The target was a DUF5082 domain-containing protein from Priestia. Its site was almost entirely helical, combining residues near the amino terminus with a stretch toward the other end of the chain.

Target sequence: MNEMFVAHLYTQVKQAHEDIQQLTTSKNTLTEVKGELERAKEKVKESELTSATWSGSLAVGFEDIRTAMLDEYDDLLTRQLTDALTTIDAKITALQSDIQGMERAIKMQEDEAKDKV

The binder was a nanobody (VHH), starting from this sequence: QLQLVESGGGLVQAGGSLRLSCTASGSMLFAGWFRQGPGKEREFVAYITRSGLITYYADSVKGRFTISRDNAKNTLYLQMNSLKSEDTAVYYCAALALDDDSPPVWGKGTRVTVSS

In silico complex, binder last:
């Protein structure tokens, strides 16, 4: 029981470290995407109408489209990406705590085996 | 020192279900259930990590028992389904305290009897 239990714990610690590494990679990728969307949002804000093409009803239509695009960027930046990054951070913290508990259980089991000599 | 109190044991017919609870006086890190049947040594049943993301079961209970926890209530659970006479035992919870390096703390146990 103790040897199989400890061996299982070592396997789970290794898997948890690998999961943290994958989550960190995902966090870095999403952070880069968030930066790209922020820059794209600034490009949409800087759009200008030309007088030759954008007078009257066309100018109103362009501003409606521009407003809809800015709303989509805000939804992605404020809700979707921020929620995903927060969720990833919470999972990393949870796995780090789980590793601490499993490593402590391993150490206690190994110390008990050593002390029985 | 962390204190653990089990509840939910009792008499149940084979094929039946019981849910055990273990209420802790404080936060638990690594936690699990063990049992000791008549004339047997104490054996591992299941464990769960603090986050609940990692669980493990003894082969004899896998598929029939489910361990869970509610950290807001400092409570550990064991849902026991499809009970067999060989599940008759005193069930103990055990846990590591979150905030120190103390040895595992054990509850006093709750008796489960499965009649045929």
């Amino acid at each position: 029981m103790n040897e199989m239990f400890v061996a299982h714990l070592y396997t789970q610690v290794k898997q948890a470290h690998e999961d943290i590494q994958q989550l960190t990679t995902s966090k870095n990728t999403l952070t880069e995407v968030k930066g790209e969307l922020e820059r794209a949002k600034e490009k949409v804000k800087e759009s200008e109408l030309t007088s030759a093409t954008w007078s009257g009803s066309l100018a109103v239509g362009f501003e409606d489209i521009r407003t809809a695009m800015l709303d989509e960027y805000d939804d992605l930046l404020t809700r979707q990406l921020t929620d995903a990054l927060t969720t990833i951070d919470a999972k990393i913290t949870a796995l780090q705590s789980d590793i601490q508990g499993m490593e402590r259980a391993i150490k206690m089991q190994e110390d008990e085996a050593k002390d029985k000599v | 020192q962390l204190q653990l109190v089990e509840s939910g044991g009792g008499l149940v017919q084979a094929g039946g279900s019981l849910r055990l609870s273990c209420t802790a006086s404080g936060s638990m890190l690594f936690a699990g259930w063990f049992r000791q049947g008549p004339g047997k040594e104490r054996e591992f049943v299941a464990y769960i990590t603090r986050s609940g993301l990692i669980t493990y079961y003894a082969d004899s209970v896998k598929g029939r028992f489910t361990i869970s926890r509610d950290n807001a209530k400092n409570t550990l659970y064991l849902q026991m389904n499809s009970l067999k006479s060989e599940d008759t035992a005193v069930y103990y919870c055990a846990a590591l305290a979150l905030d120190d390096d103390s040895p595992p703390v054990w509850g006093k146990g709750t008796r489960v009897t499965v009649s045929s």

Residues are numbered sequentially along each chain, not by an antibody scheme, and all swaps were in the binder. Every structure and binding outcome here was predicted, and none was measured.

## Mutant 1

Ser51Gly/Leu98Phe replaced a serine that lay against target Ala94 and hydrogen-bonded to target Asp98, and a leucine that grazed target Arg104. When these swaps entered the starting design, predicted binding declined sharply. No reliable pose emerged. Losing the serine hydroxyl may have mattered, although neither swap was tested alone.

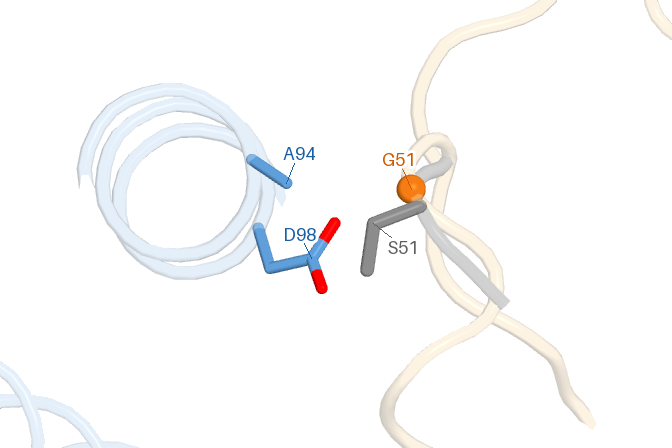
Ser51Gly beside target Ala94 and Asp98, with the old side chain gray, the new one orange and target residues blue. Each close-up shows one of several predicted models, with close polar atoms joined by dashes; the text follows the consensus of the predictions, so the two can differ.

## Mutant 2

Met28Ile/Asp100Tyr changed a methionine without lasting target contact and an aspartate with a backbone hydrogen bond to target Arg104. In this mutant, predicted recognition roughly equalled that of the starting design, which was retained. Ile28 stayed uninvolved, Tyr100 kept the backbone bond, and binder Asp101 gained a salt bridge to Arg104, perhaps offsetting the charge removed.

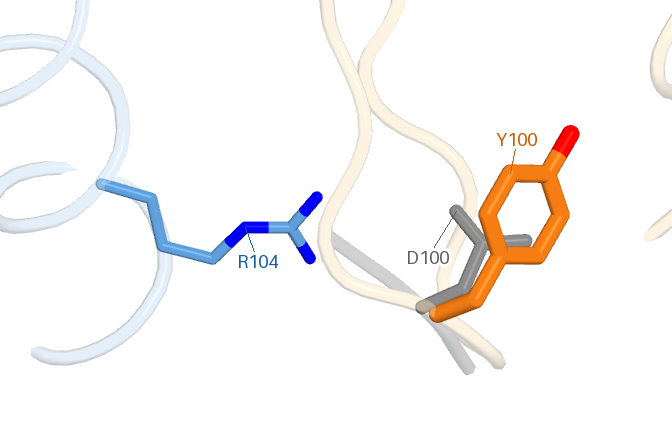
Asp100Tyr beside target Arg104.

## Mutant 3

Leu96Ser/Ser102Pro replaced a leucine resting on target Arg104, Ala105 and Met108, and a serine brushing Arg104 and Met108. The pair registered a large predicted improvement on the start and became the best design so far.

Both new residues only grazed Arg104. Binder Phe30 left target Leu9 and Met102 and, with binder Phe34, reached Met108, while binder Leu29 gained target Gln100. A smaller residue 96 may have let the rings approach, or proline may have stiffened the loop.

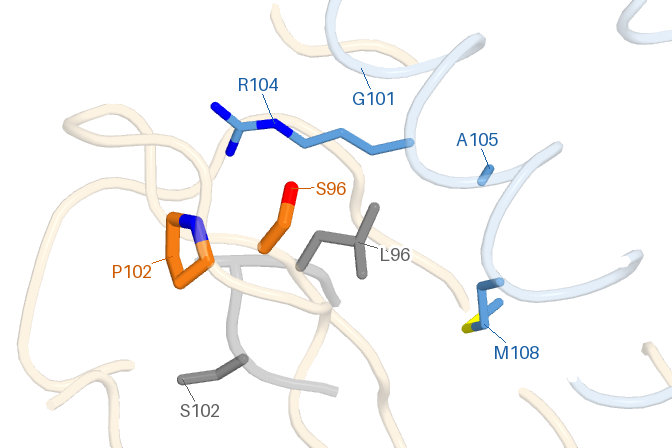
Leu96Ser/Ser102Pro near target Arg104, Ala105 and Met108.

## Mutant 4

Leu53Ile/Ser96Met altered a leucine touching target Lys91 and the new serine near target Arg104. With these swaps applied, expected binding fell far below that of the best design so far. The complex could not be placed with confidence. Renewed bulk at 96 was a plausible cause, though altered branching at 53 could have contributed.

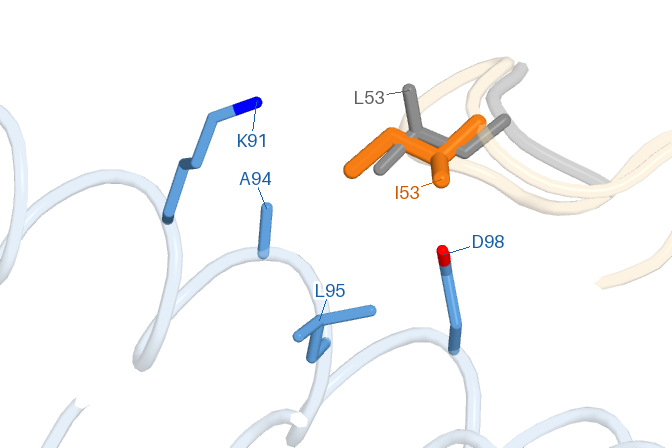
Leu53Ile among target Lys91, Ala94, Leu95 and Asp98.

## Mutant 5

Thr49Leu/Arg50Trp changed two partners of target Asp98. Thr49 hydrogen-bonded to it and also touched target Met102, while Arg50 bonded through the backbone. The pair was predicted to be strongly affinity-reducing, and gave no dependable pose. Leucine lacks a hydroxyl for the carboxylate, and tryptophan may have crowded the loop.

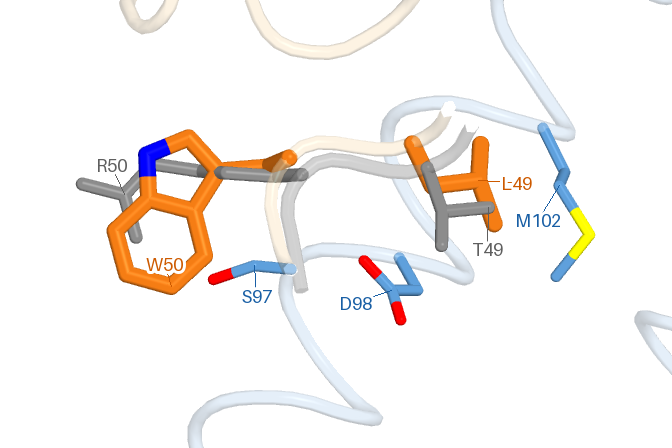
Thr49Leu/Arg50Trp near target Ser97, Asp98 and Met102.

## Mutant 6

Thr49Leu/Ala97Asp removed the same threonine, together with an alanine that had a backbone hydrogen bond to target Arg104. When both were introduced into the best design so far, modelled binding declined steeply. The pose was again uncertain. The repeat cast suspicion on Thr49Leu without isolating it.

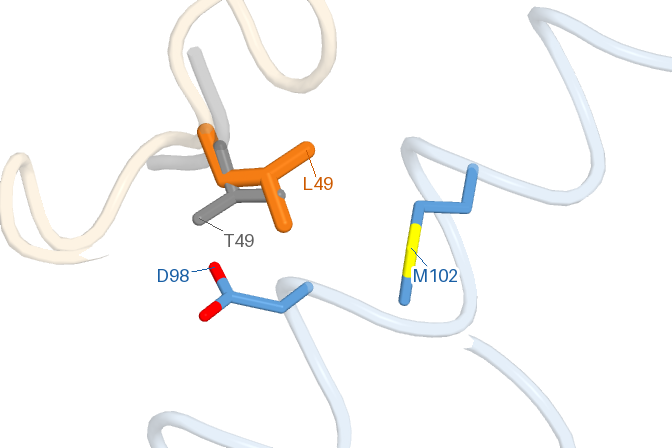
Thr49Leu beside target Asp98 and Met102.

## Mutant 7

Tyr47Leu/Thr49Arg replaced the threonine at target Asp98 and a tyrosine that contacted target Phe5, His8, Leu9 and Met102, hydrogen-bonding to His8. In this mutant, predicted recognition was far poorer than in the best design so far. No convincing pose formed. Arginine could complement Asp98 in charge but may have been too long, and leucine offered less surface than tyrosine.

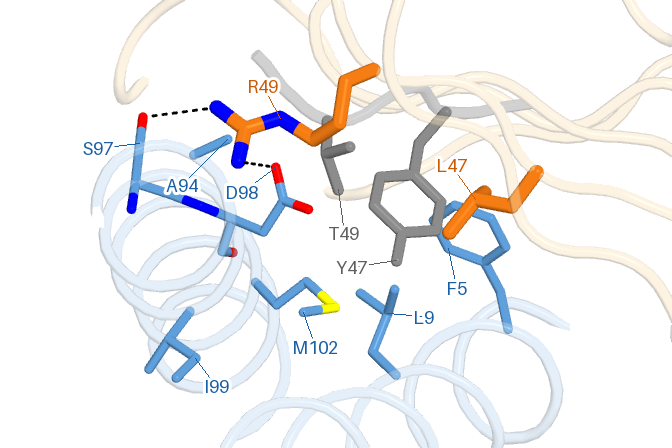
Tyr47Leu/Thr49Arg with target Phe5, Leu9, Asp98 and Met102.

## Mutant 8

Tyr47Arg/Ser51Asp exchanged that tyrosine and the serine bonded to target Asp98. The result was a large predicted regression from the best design so far, with no trustworthy pose. A charge on a largely hydrophobic patch and an acid beside Asp98 were both likely liabilities.

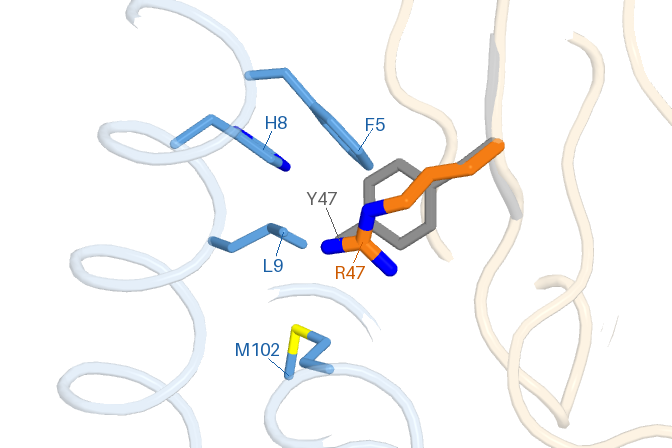
Tyr47Arg, laid onto the earlier design's pose, with target Phe5, His8, Leu9 and Met102.

## Mutant 9

Leu29Ser/Leu53Arg replaced one leucine spanning target Ser97, Gln100, Gly101 and Arg104, and another against target Lys91. Once these were applied, expected binding went far down. Ser29 only skimmed Gly101 and Arg104, and Arg53 scarcely reached target Leu95 and Asp98. Lost leucine packing probably outweighed new contacts from binder Phe30 and Trp106 to target Arg104 and Glu112, respectively.

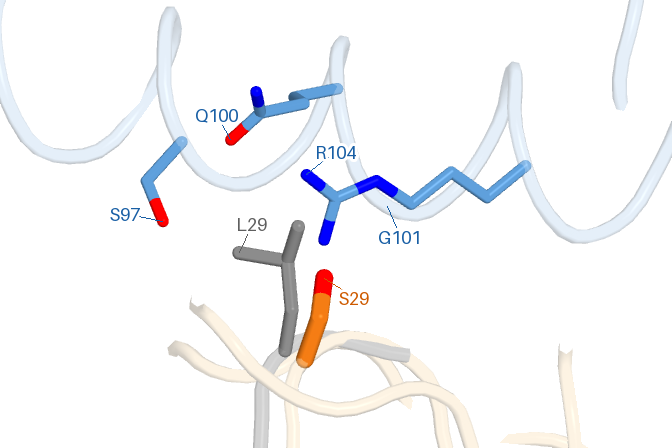
Leu29Ser beside target Ser97, Gln100, Gly101 and Arg104.

## Mutant 10

Leu53Asp/Ala97Gln changed the leucine at target Lys91 and the alanine bonded to target Arg104. The pair was computed to be roughly affinity-neutral and was not kept. Asp53 formed a salt bridge with Lys91 but sat near the like charge of target Asp98, so the effects may have cancelled. Gln97 preserved the backbone bond.

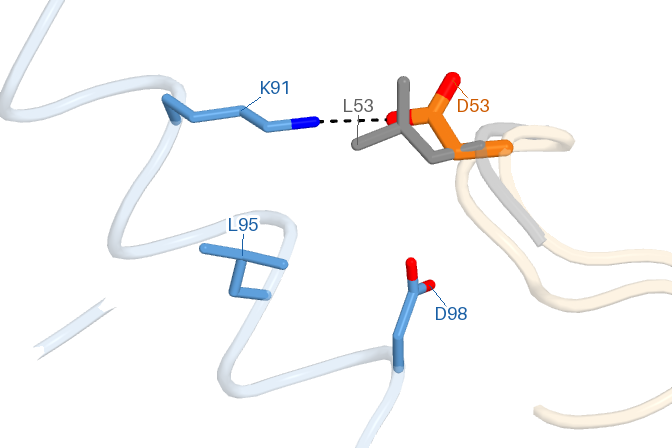
Leu53Asp with target Lys91, Leu95 and Asp98.

## Mutant 11

Tyr56Ile/Ser96Gly replaced a tyrosine that lay on target Met4, Phe5 and His8 and hydrogen-bonded to the Met4 backbone, plus the serine grazing target Arg104. When these swaps were introduced, predicted binding improved, and the mutant became the best design so far.

Ile56 covered target Phe5, His8, Leu9 and Gln12, while Gly96 still hardly met Arg104. Binder Tyr47 gained contact with target Ala105 and a hydrogen bond to the target Met102 backbone, although binder Asp100 lost its backbone bond to Arg104. The two smaller residues may together have allowed closer seating.

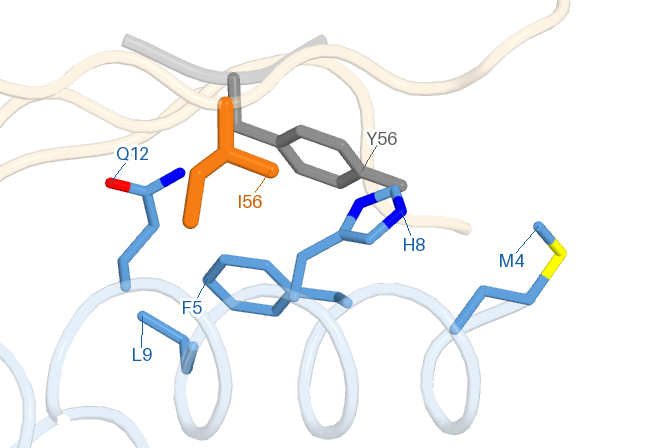
Tyr56Ile against target Met4, Phe5, His8, Leu9 and Gln12.

## Mutant 12

Ala94Tyr/Ala97Gln enlarged one alanine with no consistent contact and another bonded to target Arg104. In this mutant, modelled recognition about matched the best design so far, and neither swap was carried forward. Gln97 kept the backbone bond, and Tyr94 reached target Met108. The contacts did not explain why this added packing brought no gain.

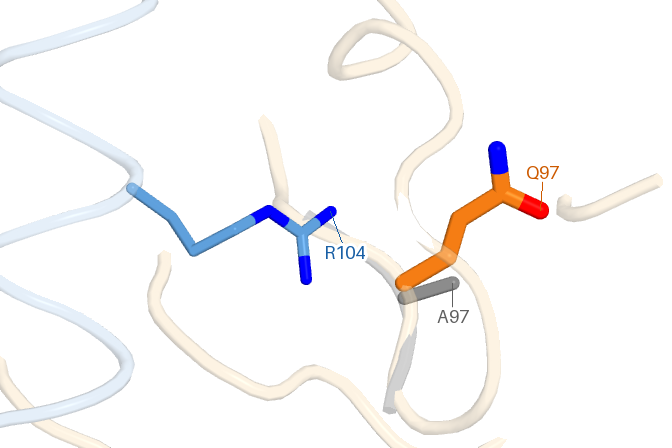
Ala97Gln beside target Arg104.

## Mutant 13

Thr49Asn/Leu53Trp changed the threonine at target Asp98 and Met102, and the leucine now touching target Lys91 and Leu95. This marked a steep predicted regression from the best design so far. No pose was secure. Asparagine, though polar, may not have reproduced threonine's geometry, or tryptophan may have been too bulky.

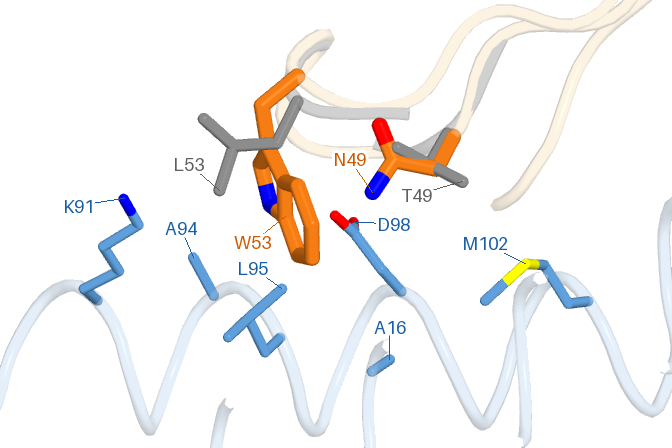
Thr49Asn/Leu53Trp, laid onto the earlier design's pose, with target Lys91, Leu95, Asp98 and Met102.

## Mutant 14

Leu29Gln/Tyr47Ser replaced the leucine on target Gln100, Gly101 and Arg104, and the tyrosine bridging target Phe5, Leu9, Met102 and Ala105. With the pair applied, expected binding went down.

The pose shifted, leaving Gln29 on Gly101 alone and Ser47 hydrogen-bonded to target Gln12. Binder Phe30 moved onto Phe5, Leu9 and Met102, apparently filling the tyrosine's place at the cost of its own contacts with Gly101 and Arg104.

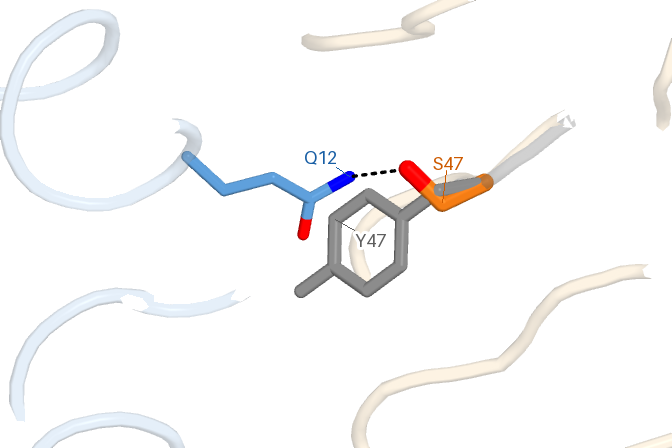
Tyr47Ser near target Gln12, with the old binder laid onto the new pose.

## Mutant 15

Ile54Asn/Ile56Leu changed one isoleucine on target Gln12 and Met102, and another on target Phe5, His8, Leu9 and Gln12. The combination was predicted to reduce affinity greatly. Leu56 kept the same partners, whereas Asn54 lost Met102. Lost hydrophobic cover for the methionine seemed the likelier cause, although leucine's different shape could not be excluded.

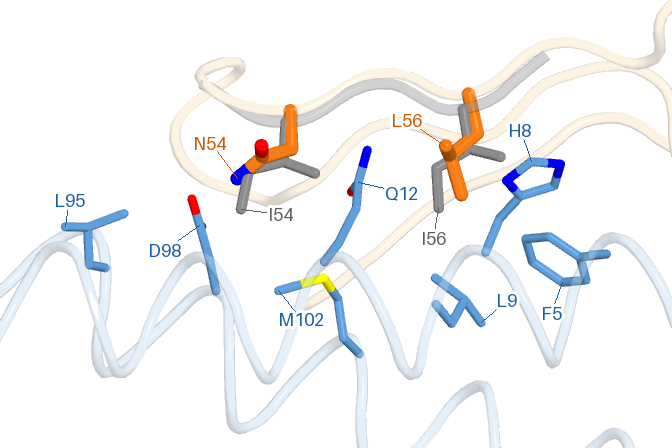
Ile54Asn/Ile56Leu with target Phe5, His8, Leu9, Gln12 and Met102.

## Mutant 16

Asp100Glu/Pro102Leu altered an aspartate hydrogen-bonded to target Gln100 and a proline with a backbone bond to target Arg104. When they were introduced, predicted binding held about steady, and the best design so far stood. Glu100 lost the hydrogen bond, while Leu102 kept the backbone bond. Binder Asp99 released Arg104, but binder Trp106 gained a hydrogen bond to target Glu112, possibly balancing the losses.

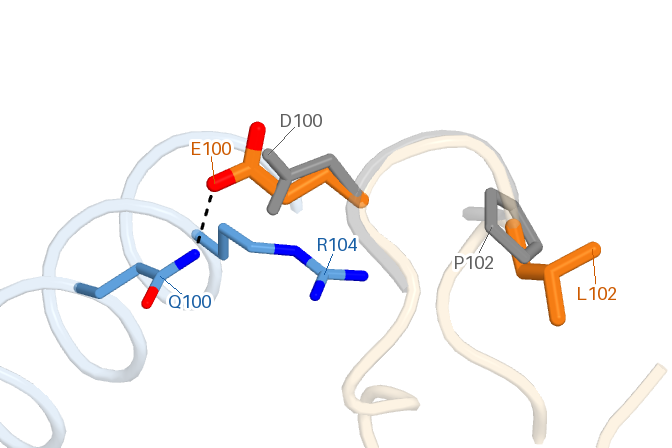
Asp100Glu/Pro102Leu beside target Gln100 and Arg104.

## Mutant 17

Tyr47Met/Asp100Gln replaced the tyrosine bonded to the target Met102 backbone and the aspartate bonded to target Gln100. In this mutant, predicted recognition was poorer than in the best design so far. Met47 retained the tyrosine's packing partners without its hydrogen bond, and the new glutamine traded the aspartate's bond for a backbone bond to target Arg104. Hydrophobic contact alone may have been insufficient at 47.

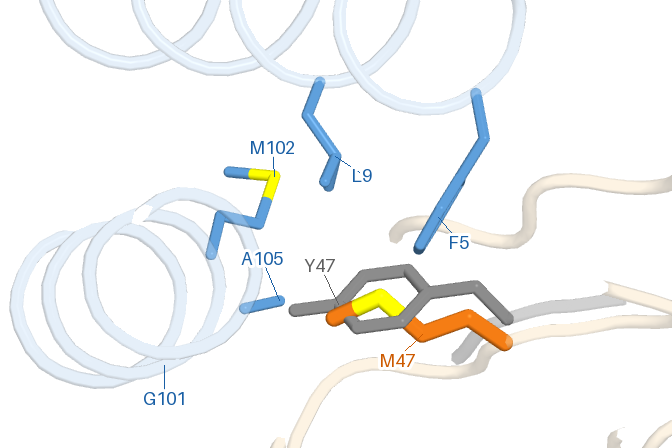
Tyr47Met among target Phe5, Leu9, Met102 and Ala105.

## Mutant 18

Phe30Leu/Ile56His exchanged the ring on target Gly101, Arg104 and Ala105, and the isoleucine on the target's amino-terminal helix. The outcome was a predicted step back from the best design so far. In a shifted pose, Leu30 touched only target Met102 and His56 only target His8, and binder Tyr47 traded its Met102 hydrogen bond for one to His8. Reduced packing on both helical stretches probably unseated the binder.

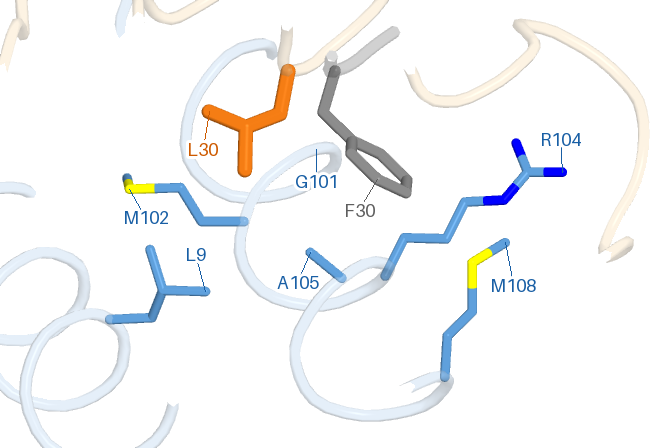
Phe30Leu with target Gly101, Met102, Arg104 and Ala105.

## The best design and the target's preferences

The best design overall was mutant 11, which carried Tyr56Ile/Leu96Gly/Ser102Pro relative to the start. It was predicted to bind far better than the starting design, with a confidently modelled interface.

Final sequence: QLQLVESGGGLVQAGGSLRLSCTASGSMLFAGWFRQGPGKEREFVAYITRSGLITIYADSVKGRFTISRDNAKNTLYLQMNSLKSEDTAVYYCAAGALDDDPPPVWGKGTRVTVSS

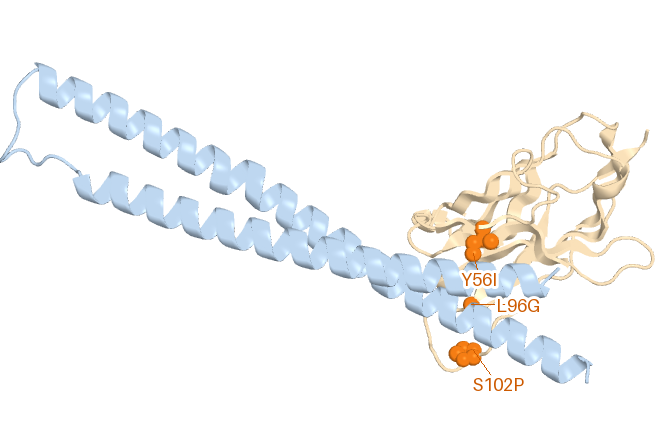
The whole final complex, with the target pale blue, the binder pale orange and side chains that differ from the start as orange spheres.

The predictions favored a compact hydrogen-bonding cluster around target Asp98, built from binder Thr49, Ser51 and the backbone at Arg50. Beside it they favored hydrophobic cover for target Phe5, Leu9 and Met102, supplied by binder Tyr47, Ile54 and Ile56, with the tyrosine adding a hydrogen bond. Binder Leu29 and Phe30 laid aliphatic and aromatic surface over target Gly101 and Arg104.

A small residue at binder position 96 accompanied both gains. The neighboring loop held target Arg104 through backbone bonds, which may explain why positions 97, 100 and 102 tolerated some swaps. Binder position 53 accommodated leucine or aspartate beside target Lys91.

Because swaps came in pairs, these single-position preferences remained inferences. On that footing, the predictions argued against replacing the binder's small hydroxyl side chains at 49 and 51, removing the rings at 30 and 47, making 29 or 54 polar, or restoring bulk at 96.